# An antibody Fv against a Sphingobacterium DUF4298 protein

The target was a DUF4298 domain-containing protein from Sphingobacterium, and the sequence used may represent just one of its domains. The binding site was largely helical, running from Ile43 to Asp59 and from Tyr78 to Ser86, with Glu74 and Asp75 in a loop between those stretches.

Target sequence: MKERIDNIIKMEDHLNKLQELVTEVEKMREKWAGAQIDFQELISYYNSSVWRDDVEAYDQGTIPSDVRCGVLSEDAIYNLIVEQHSLAIQLIKTAANILDN

The binder was an antibody Fv, with its heavy chain (HC) and light chain (LC) each numbered sequentially.

Starting design: VH: EVQLVESGGGLIQPGGSLRLSCVVSGFTVSSSTMSWIRQAPGKGLEWVSVILSSGLISYADSVKGRFTISRDSSQNTLYLQMNSLRAEDTAVYYCARLGRRKMAWGQGTLVTVSS VL: DIQMTQSPSPLSASVGDRVTITCQASQDIMNFLNWYQQKPGKAPKLLIHDATILQAGVPSRFSGSGSGTDFTFTISSLQPEDIATYYCQQVLLLPLTFGGGTKVEIK

Here is the predicted structure of the unmutated complex.
Amino acid sequence: MKERIDNIIKMEDHLNKLQELVTEVEKMREKWAGAQIDFQELISYYNSSVWRDDVEAYDQGTIPSDVRCGVLSEDAIYNLIVEQHSLAIQLIKTAANILDN
Amino acid sequence: EVQLVESGGGLIQPGGSLRLSCVVSGFTVSSSTMSWIRQAPGKGLEWVSVILSSGLISYADSVKGRFTISRDSSQNTLYLQMNSLRAEDTAVYYCARLGRRKMAWGQGTLVTVSS
Amino acid sequence: DIQMTQSPSPLSASVGDRVTITCQASQDIMNFLNWYQQKPGKAPKLLIHDATILQAGVPSRFSGSGSGTDFTFTISSLQPEDIATYYCQQVLLLPLTFGGGTKVEIK
Repeated sequence: MKERIDNIIKMEDHLNKLQELVTEVEKMREKWAGAQIDFQELISYYNSSVWRDDVEAYDQGTIPSDVRCGVLSEDAIYNLIVEQHSLAIQLIKTAANILDN
Repeated sequence: EVQLVESGGGLIQPGGSLRLSCVVSGFTVSSSTMSWIRQAPGKGLEWVSVILSSGLISYADSVKGRFTISRDSSQNTLYLQMNSLRAEDTAVYYCARLGRRKMAWGQGTLVTVSS
Repeated sequence: DIQMTQSPSPLSASVGDRVTITCQASQDIMNFLNWYQQKPGKAPKLLIHDATILQAGVPSRFSGSGSGTDFTFTISSLQPEDIATYYCQQVLLLPLTFGGGTKVEIK
């Protein structure tokens, strides 16, 4: 009896934690999918002469010092491109492992 | 006046280990995307490893599990730990800062893996 | 992995000739392509980034064109000091793959 109840409690805890995890992953997946338009705009900017002109303005000190210019660094956008690609690969691997079971 | 100076190359037997160092001046290693690139004698360039400014690390398939890239921000130095060396690892190893406009290379250090 | 196919592999030309080197990517890399010059015993030198943009101090006889998958590097009038091996490299995705190189020699 006690062993049955302890196991039911353990399995209920597993169920609740996994249900919450699946819900949170879907929320993040939806946000991430919806952000792809913004990501493409960021890549387009990085691939443009406008980004180069803005970097030159930053180098000349003509941008107010209270403007955050991390997007003008040599590699911030590039790092994001690589990081997103790497995460997408890890998610594919995780999904494959789940389905293989 | 950006400089990257590699060291630690030499002659080593197969199965041995070496650690390459790249001492950097003119920029900060820990806030930069840094890479190792190699060139076997008489051959083309081959990318080996990268550490992004964010800390993400990646390796070429030919060196995964044997090589480890790292950095030391207090000494402004990039490292490549090379274990289980093979004859095909024989190359000049270059340290590089990656960037759209401000890419920089060191002069390289020769690693020879031979009996 | 993105494969970079570079041609011709060796190239001989006369001083004053127009030299053209091509590079083809196995998938769309937009303009994320570098061209390097490497002289014997030296580290590679970046000549062109973003497929078409000359590095500061690079002579105007060097140029790059193309986007997507097909890229061209041109020396409009070959000079004796241009004897070197030239490499393309894609810089969009890891691994950051290089073309096989083109050794340019004077006839």

All structures and binding outcomes here came from computational prediction, and none were measured. Each trial made one mutation in the current lead, initially the starting design, and was compared with that lead.

## Heavy-chain loops near Asp75

In the first trial, adding HC S32D was predicted to weaken binding. HC Ser32, in CDR-H1, had only grazed target Asp75. The variant gave no reliable pose, so its contacts were unknown, but repulsion between neighboring carboxylates was a plausible cause. The mutation was dropped.

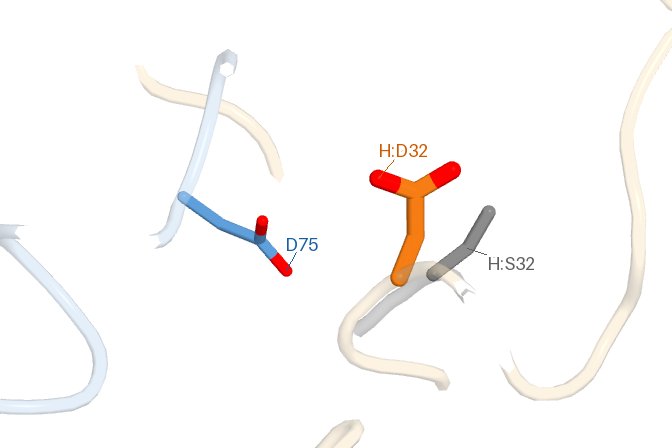
HC S32D overlaid on the lead's pose near target Asp75, with the old side chain in gray, the new one in orange and target residues in blue. Only one of the repeated predictions is pictured each time, with dashes for its possible hydrogen bonds; some don't hold up in repeat predictions, and the text doesn't count them.

Taken alone, HC R100G was predicted to bind about as tightly as the current lead, and was not kept. In CDR-H3, HC Arg100 had packed against target Tyr46 and Trp51 and hydrogen-bonded to the Tyr46 backbone, though it lay near the like charge of target Arg52. Glycine retained a backbone bond to target Glu74 and added one to Asp75. HC Arg101 took over the Tyr46 contacts while losing its salt bridge to target Asp59, and HC Arg97 paired with Glu74. This rearrangement may have offset the missing side chain.

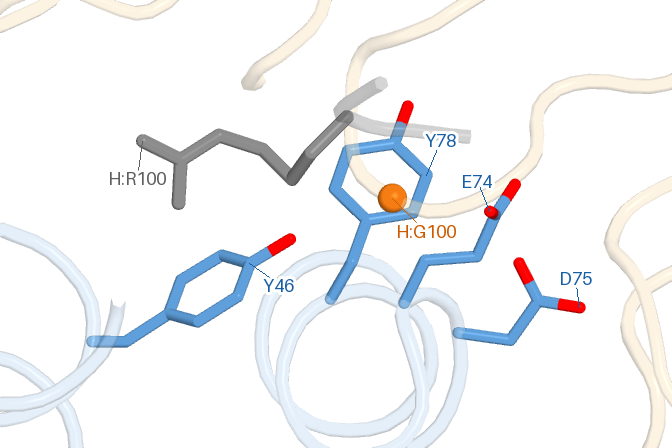
HC R100G with target Tyr46, Glu74, Asp75 and Tyr78, the earlier binder overlaid on the new pose.

## CDR-H2 and CDR-L3 along the Asn79 helix

With HC S54N, binding would probably have been much the same. HC Ser54, in CDR-H2, had hydrogen-bonded to target Glu83. Asparagine preserved that bond and also rested against target Asn79, but HC Thr33 lost its own bond to Asn79, a seemingly even exchange. Serine stayed.

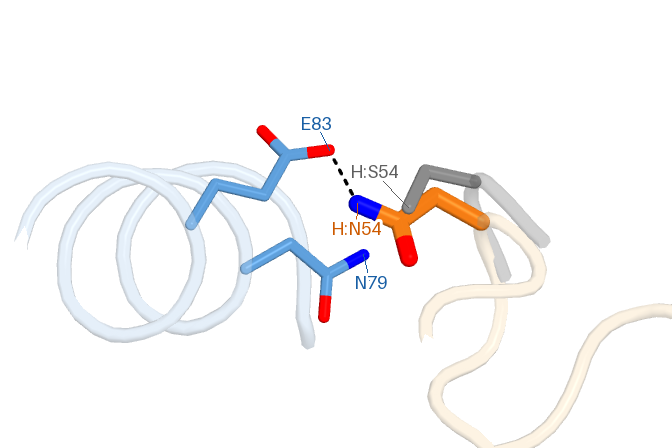
HC S54N beside target Asn79 and Glu83.

Introducing HC S54A was expected to make little difference to binding. Without a hydroxyl, alanine gave up the bond to target Glu83, and its backbone bonded to target Asn79 instead. The Glu83 bond therefore appeared replaceable. The lead was unchanged.

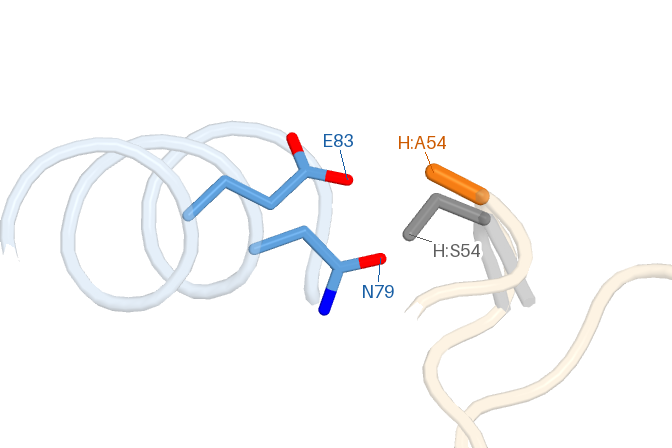
HC S54A with target Asn79 and Glu83.

The LC L94P variant was predicted to bind more tightly than the current lead, and it took over that role. At this CDR-L3 position, both leucine and proline packed against target Val82, while HC Thr33 and HC Ser53 each lost some contact with target Asp75. The contacts did not explain the gain. Proline may have stiffened the loop in a useful shape while still offering a nonpolar surface.

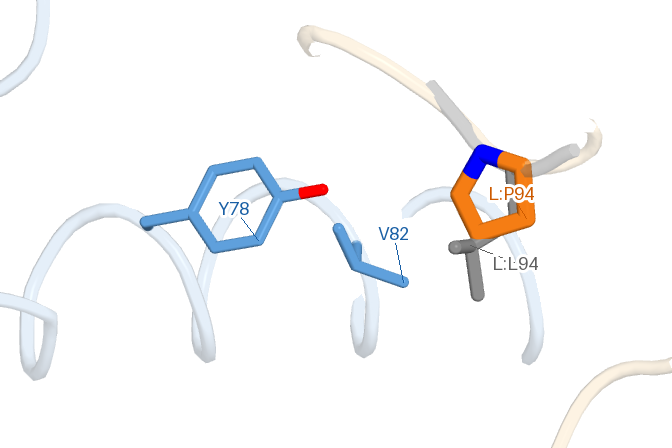
LC L94P near target Tyr78 and Val82.

With HC L52D, binding would probably have been severely compromised, so leucine was retained. HC Leu52, in CDR-H2, had lain against target Asn79 and Val82, and the variant could not be placed with confidence. Aspartate likely removed hydrophobic packing and put a charge against the valine, close to the acidic target Glu83.

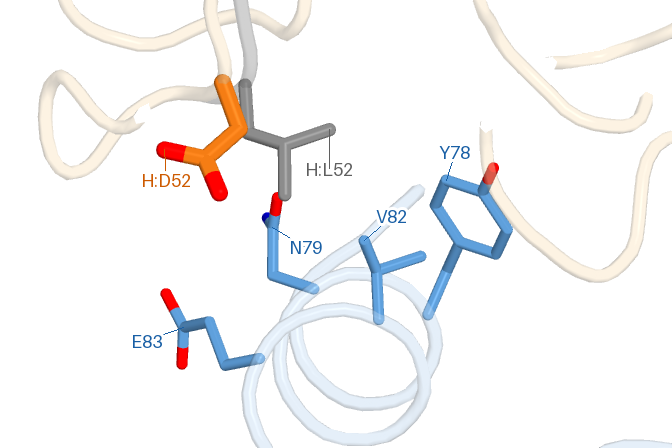
HC L52D overlaid on the lead's pose, with target Tyr78, Asn79, Val82 and Glu83.

Adding HC S54T left predicted binding about where it was. Threonine kept serine's hydrogen bond to target Glu83 and added packing against Asn79 and Glu83, without evident benefit. It was set aside, and position 54 appeared indifferent among the small residues tried.

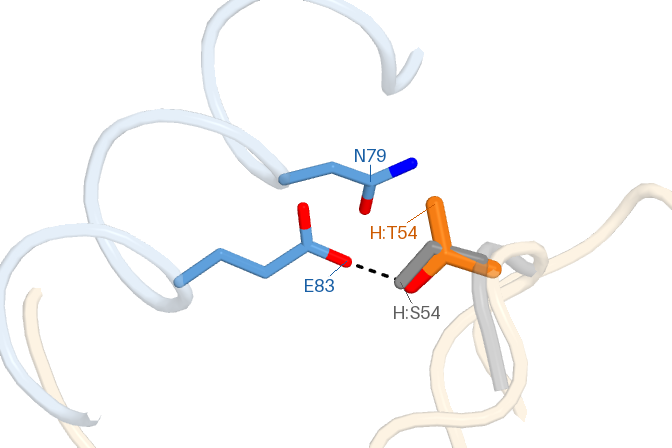
HC S54T next to target Asn79 and Glu83.

On its own, HC L56F was expected to bind more tightly than the current lead, and it was carried forward. HC Leu56, also in CDR-H2, had packed only against target Glu83, whereas phenylalanine spread across Val82, Glu83 and Ser86. HC Leu52 also reached target Tyr78, although HC Lys102 stopped packing against target Glu74. The broad ring probably helped by covering more of the helix face.

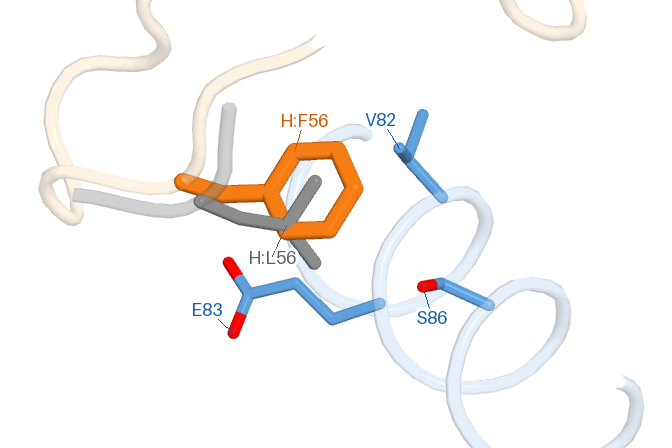
HC L56F with target Val82, Glu83 and Ser86.

## CDR-H3 at Glu74

With HC K102H, binding would probably have improved, and this variant became the current lead. HC Lys102 had held target Glu74 only through its backbone. Histidine kept that bond, and its side chain both hydrogen-bonded to and packed against the glutamate. HC Arg97 gained a salt bridge to Glu74, and HC Arg100 gained hydrogen bonds to target Asn47 and Arg52. A compact polar ring seemed to organize this region better than a long, flexible lysine.

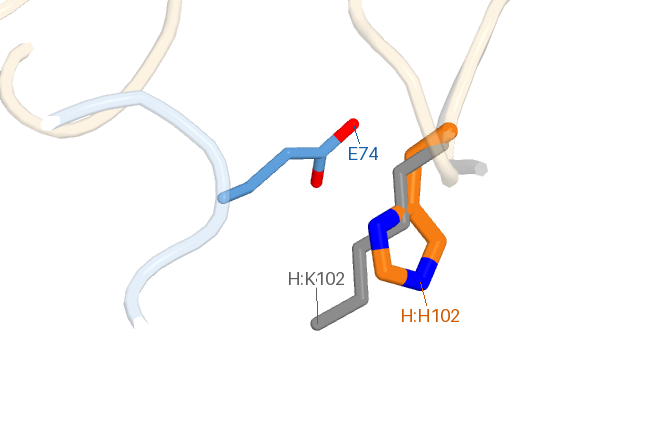
HC K102H at target Glu74.

## Light-chain loops near Tyr46 and Arg52

Adding LC I53S was predicted to have little effect on binding. LC Ile53, in CDR-L2, had leaned on target Arg52, while the shorter serine made no lasting contact. HC Arg100 traded its bond to the target Tyr46 backbone for packing on Trp51. The isoleucine contact apparently contributed little, but the lead was left as it was.

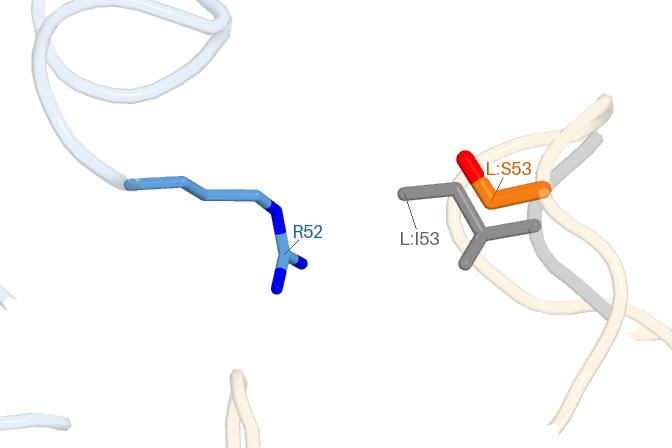
LC I53S near target Arg52.

The LC F32M variant was modelled as binding about as well as the current lead, and was not adopted. In CDR-L1, LC Phe32 had packed against target Tyr46 and Asn47, whereas the flexible methionine met target Tyr78. LC Met30 picked up packing on Asn47, and HC Arg100 lost its bond to that residue. One set of hydrophobic contacts seemed to substitute for another.

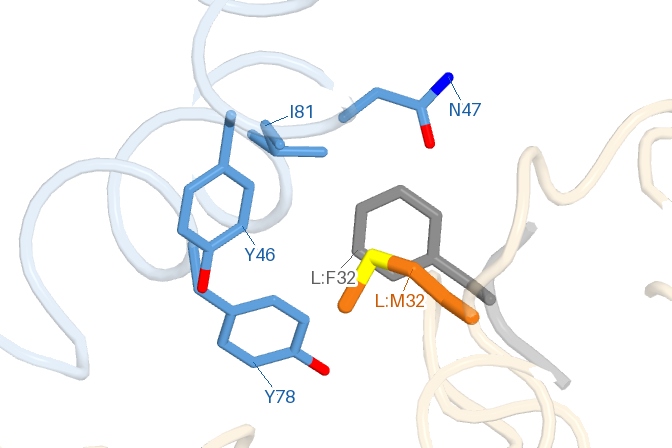
LC F32M among target Tyr46, Asn47, Tyr78 and Ile81.

## Heavy-chain residues around the acidic loop

With HC G99R, binding would probably have suffered, and the mutation was discarded. HC Gly99, in CDR-H3, had only brushed target Glu74. Arginine packed against the glutamate without forming a salt bridge, and HC Arg97 lost the bridge it had. The bonds from the HC Thr33 backbone to target Asp75 and from HC Arg100 to target Asn47 also disappeared. Despite its complementary charge, the large side chain seemed to disturb its neighbors.

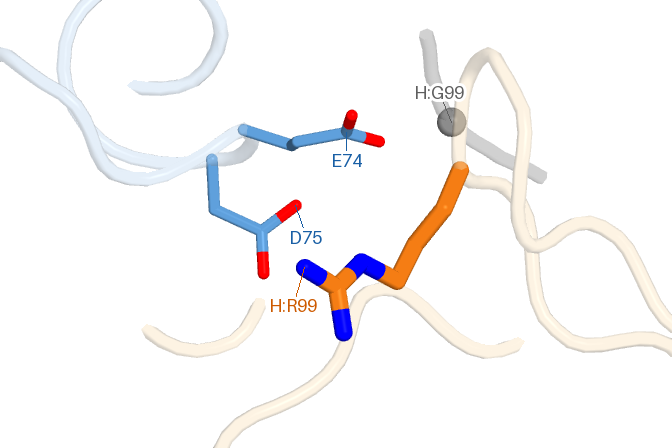
HC G99R beside target Glu74 and Asp75.

Introducing HC S31R was expected to leave binding essentially unchanged. At this CDR-H1 position, serine and arginine alike made only glancing contact with target Asp75. The added charge was presumably too peripheral to matter, and it was not kept.

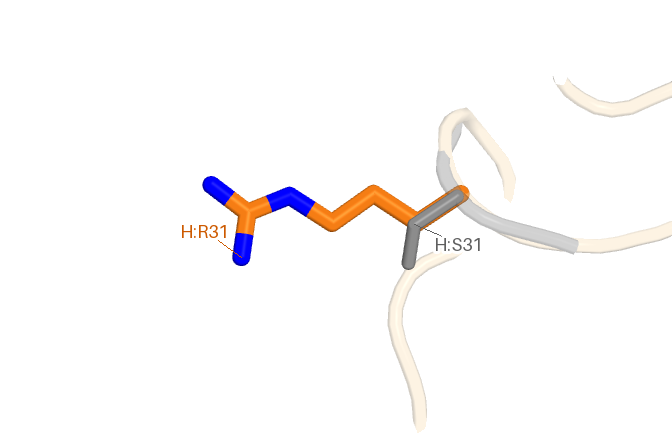
HC S31R, with no target residue close enough to be drawn.

## CDR-L3 and CDR-H3 around Tyr78

Taken alone, LC L93I was predicted to bind roughly as tightly as the current lead. Both isomers packed against target His85 from CDR-L3. LC Leu92 lost its backbone bond to target Tyr78, while HC Arg100 gained packing on target Trp51. Either aliphatic shape appeared adequate, and leucine stayed.

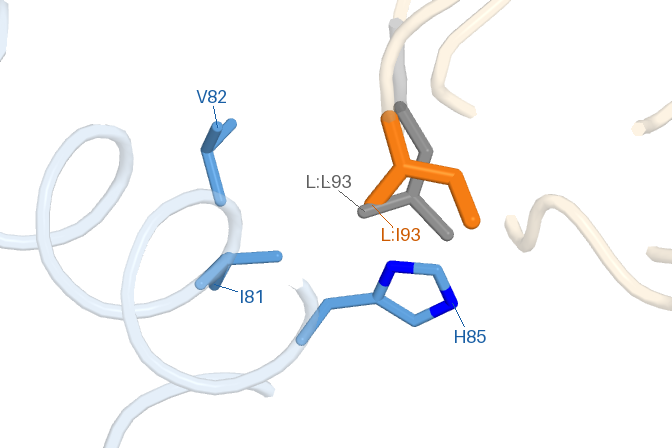
LC L93I near target Ile81, Val82 and His85.

With LC L92F, binding would probably have been little altered. LC Leu92 had contributed a backbone hydrogen bond to target Tyr78. Phenylalanine kept it and added packing against target Ile43 and Ile81, while LC Leu93 reached target Val82. The contacts did not reveal why this extra hydrophobic coverage brought no gain. The lead was unchanged.

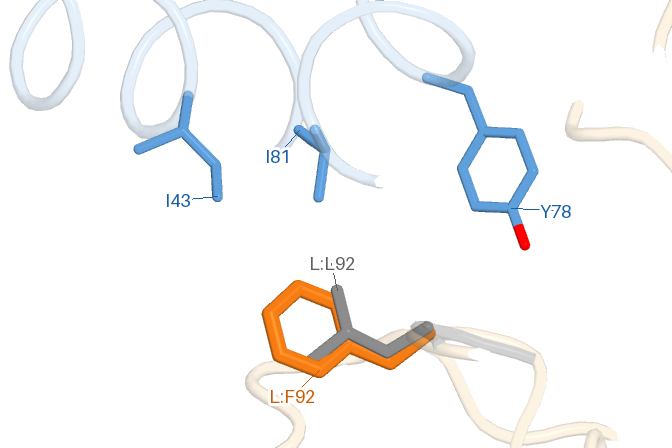
LC L92F with target Ile43, Tyr78 and Ile81.

Adding HC G99P was predicted to weaken binding greatly, so glycine remained. Where glycine had lightly touched target Glu74, proline packed against target Tyr78. HC Arg101 gained a salt bridge to Glu74, but HC Arg97 lost its own, and HC Arg100 lost its bonds to target Asn47 and Arg52. Since arginine at position 99 had caused some of the same losses, the loop probably depended on glycine's small size or backbone freedom.

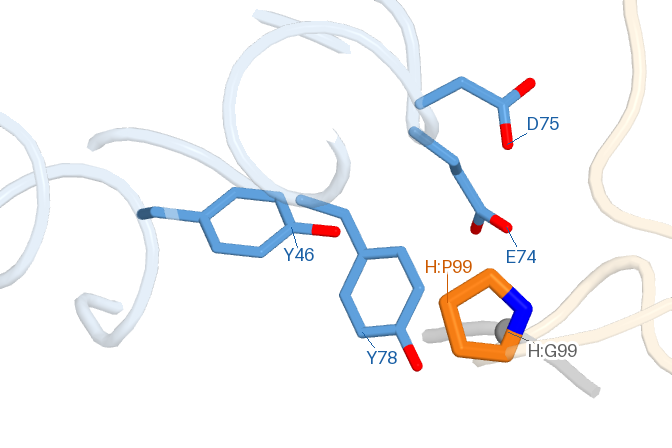
HC G99P among target Tyr46, Glu74, Asp75 and Tyr78.

## The resulting design

The best design overall combined LC L94P, HC L56F and HC K102H. It was predicted to bind far better than the starting design, and its interface was modelled with confidence.

Final design: VH: EVQLVESGGGLIQPGGSLRLSCVVSGFTVSSSTMSWIRQAPGKGLEWVSVILSSGFISYADSVKGRFTISRDSSQNTLYLQMNSLRAEDTAVYYCARLGRRHMAWGQGTLVTVSS VL: DIQMTQSPSPLSASVGDRVTITCQASQDIMNFLNWYQQKPGKAPKLLIHDATILQAGVPSRFSGSGSGTDFTFTISSLQPEDIATYYCQQVLLPPLTFGGGTKVEIK

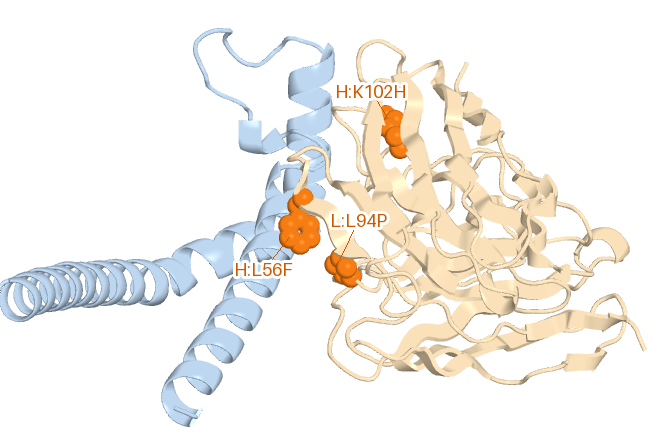
The whole final complex, with the target in pale blue, the binder in pale orange and side chains that differ from the start as orange spheres.

## What the target wanted from a binder

At the target's acidic loop, the predictions favored a well-placed polar network. HC His102 and HC Arg97 engaged Glu74, HC Thr33 bonded to Asp75, and HC Arg101 bridged to nearby Asp59, with glycine preferred at HC position 99. On the helix around target Val82, they favored nonpolar side chains: leucine at HC 52, a broad phenylalanine at HC 56 and proline at LC 94.

Other positions looked more forgiving. HC 54 accepted several small residues, LC 32, 92 and 93 accepted the hydrophobic alternatives tried, and HC 31, HC 100 and LC 53 each tolerated a very different side chain.

The predictions argued against aspartate at HC 32 or HC 52, and against a bulky or rigid residue at HC 99. Extra positive charge or packing did not by itself improve predicted binding to this site.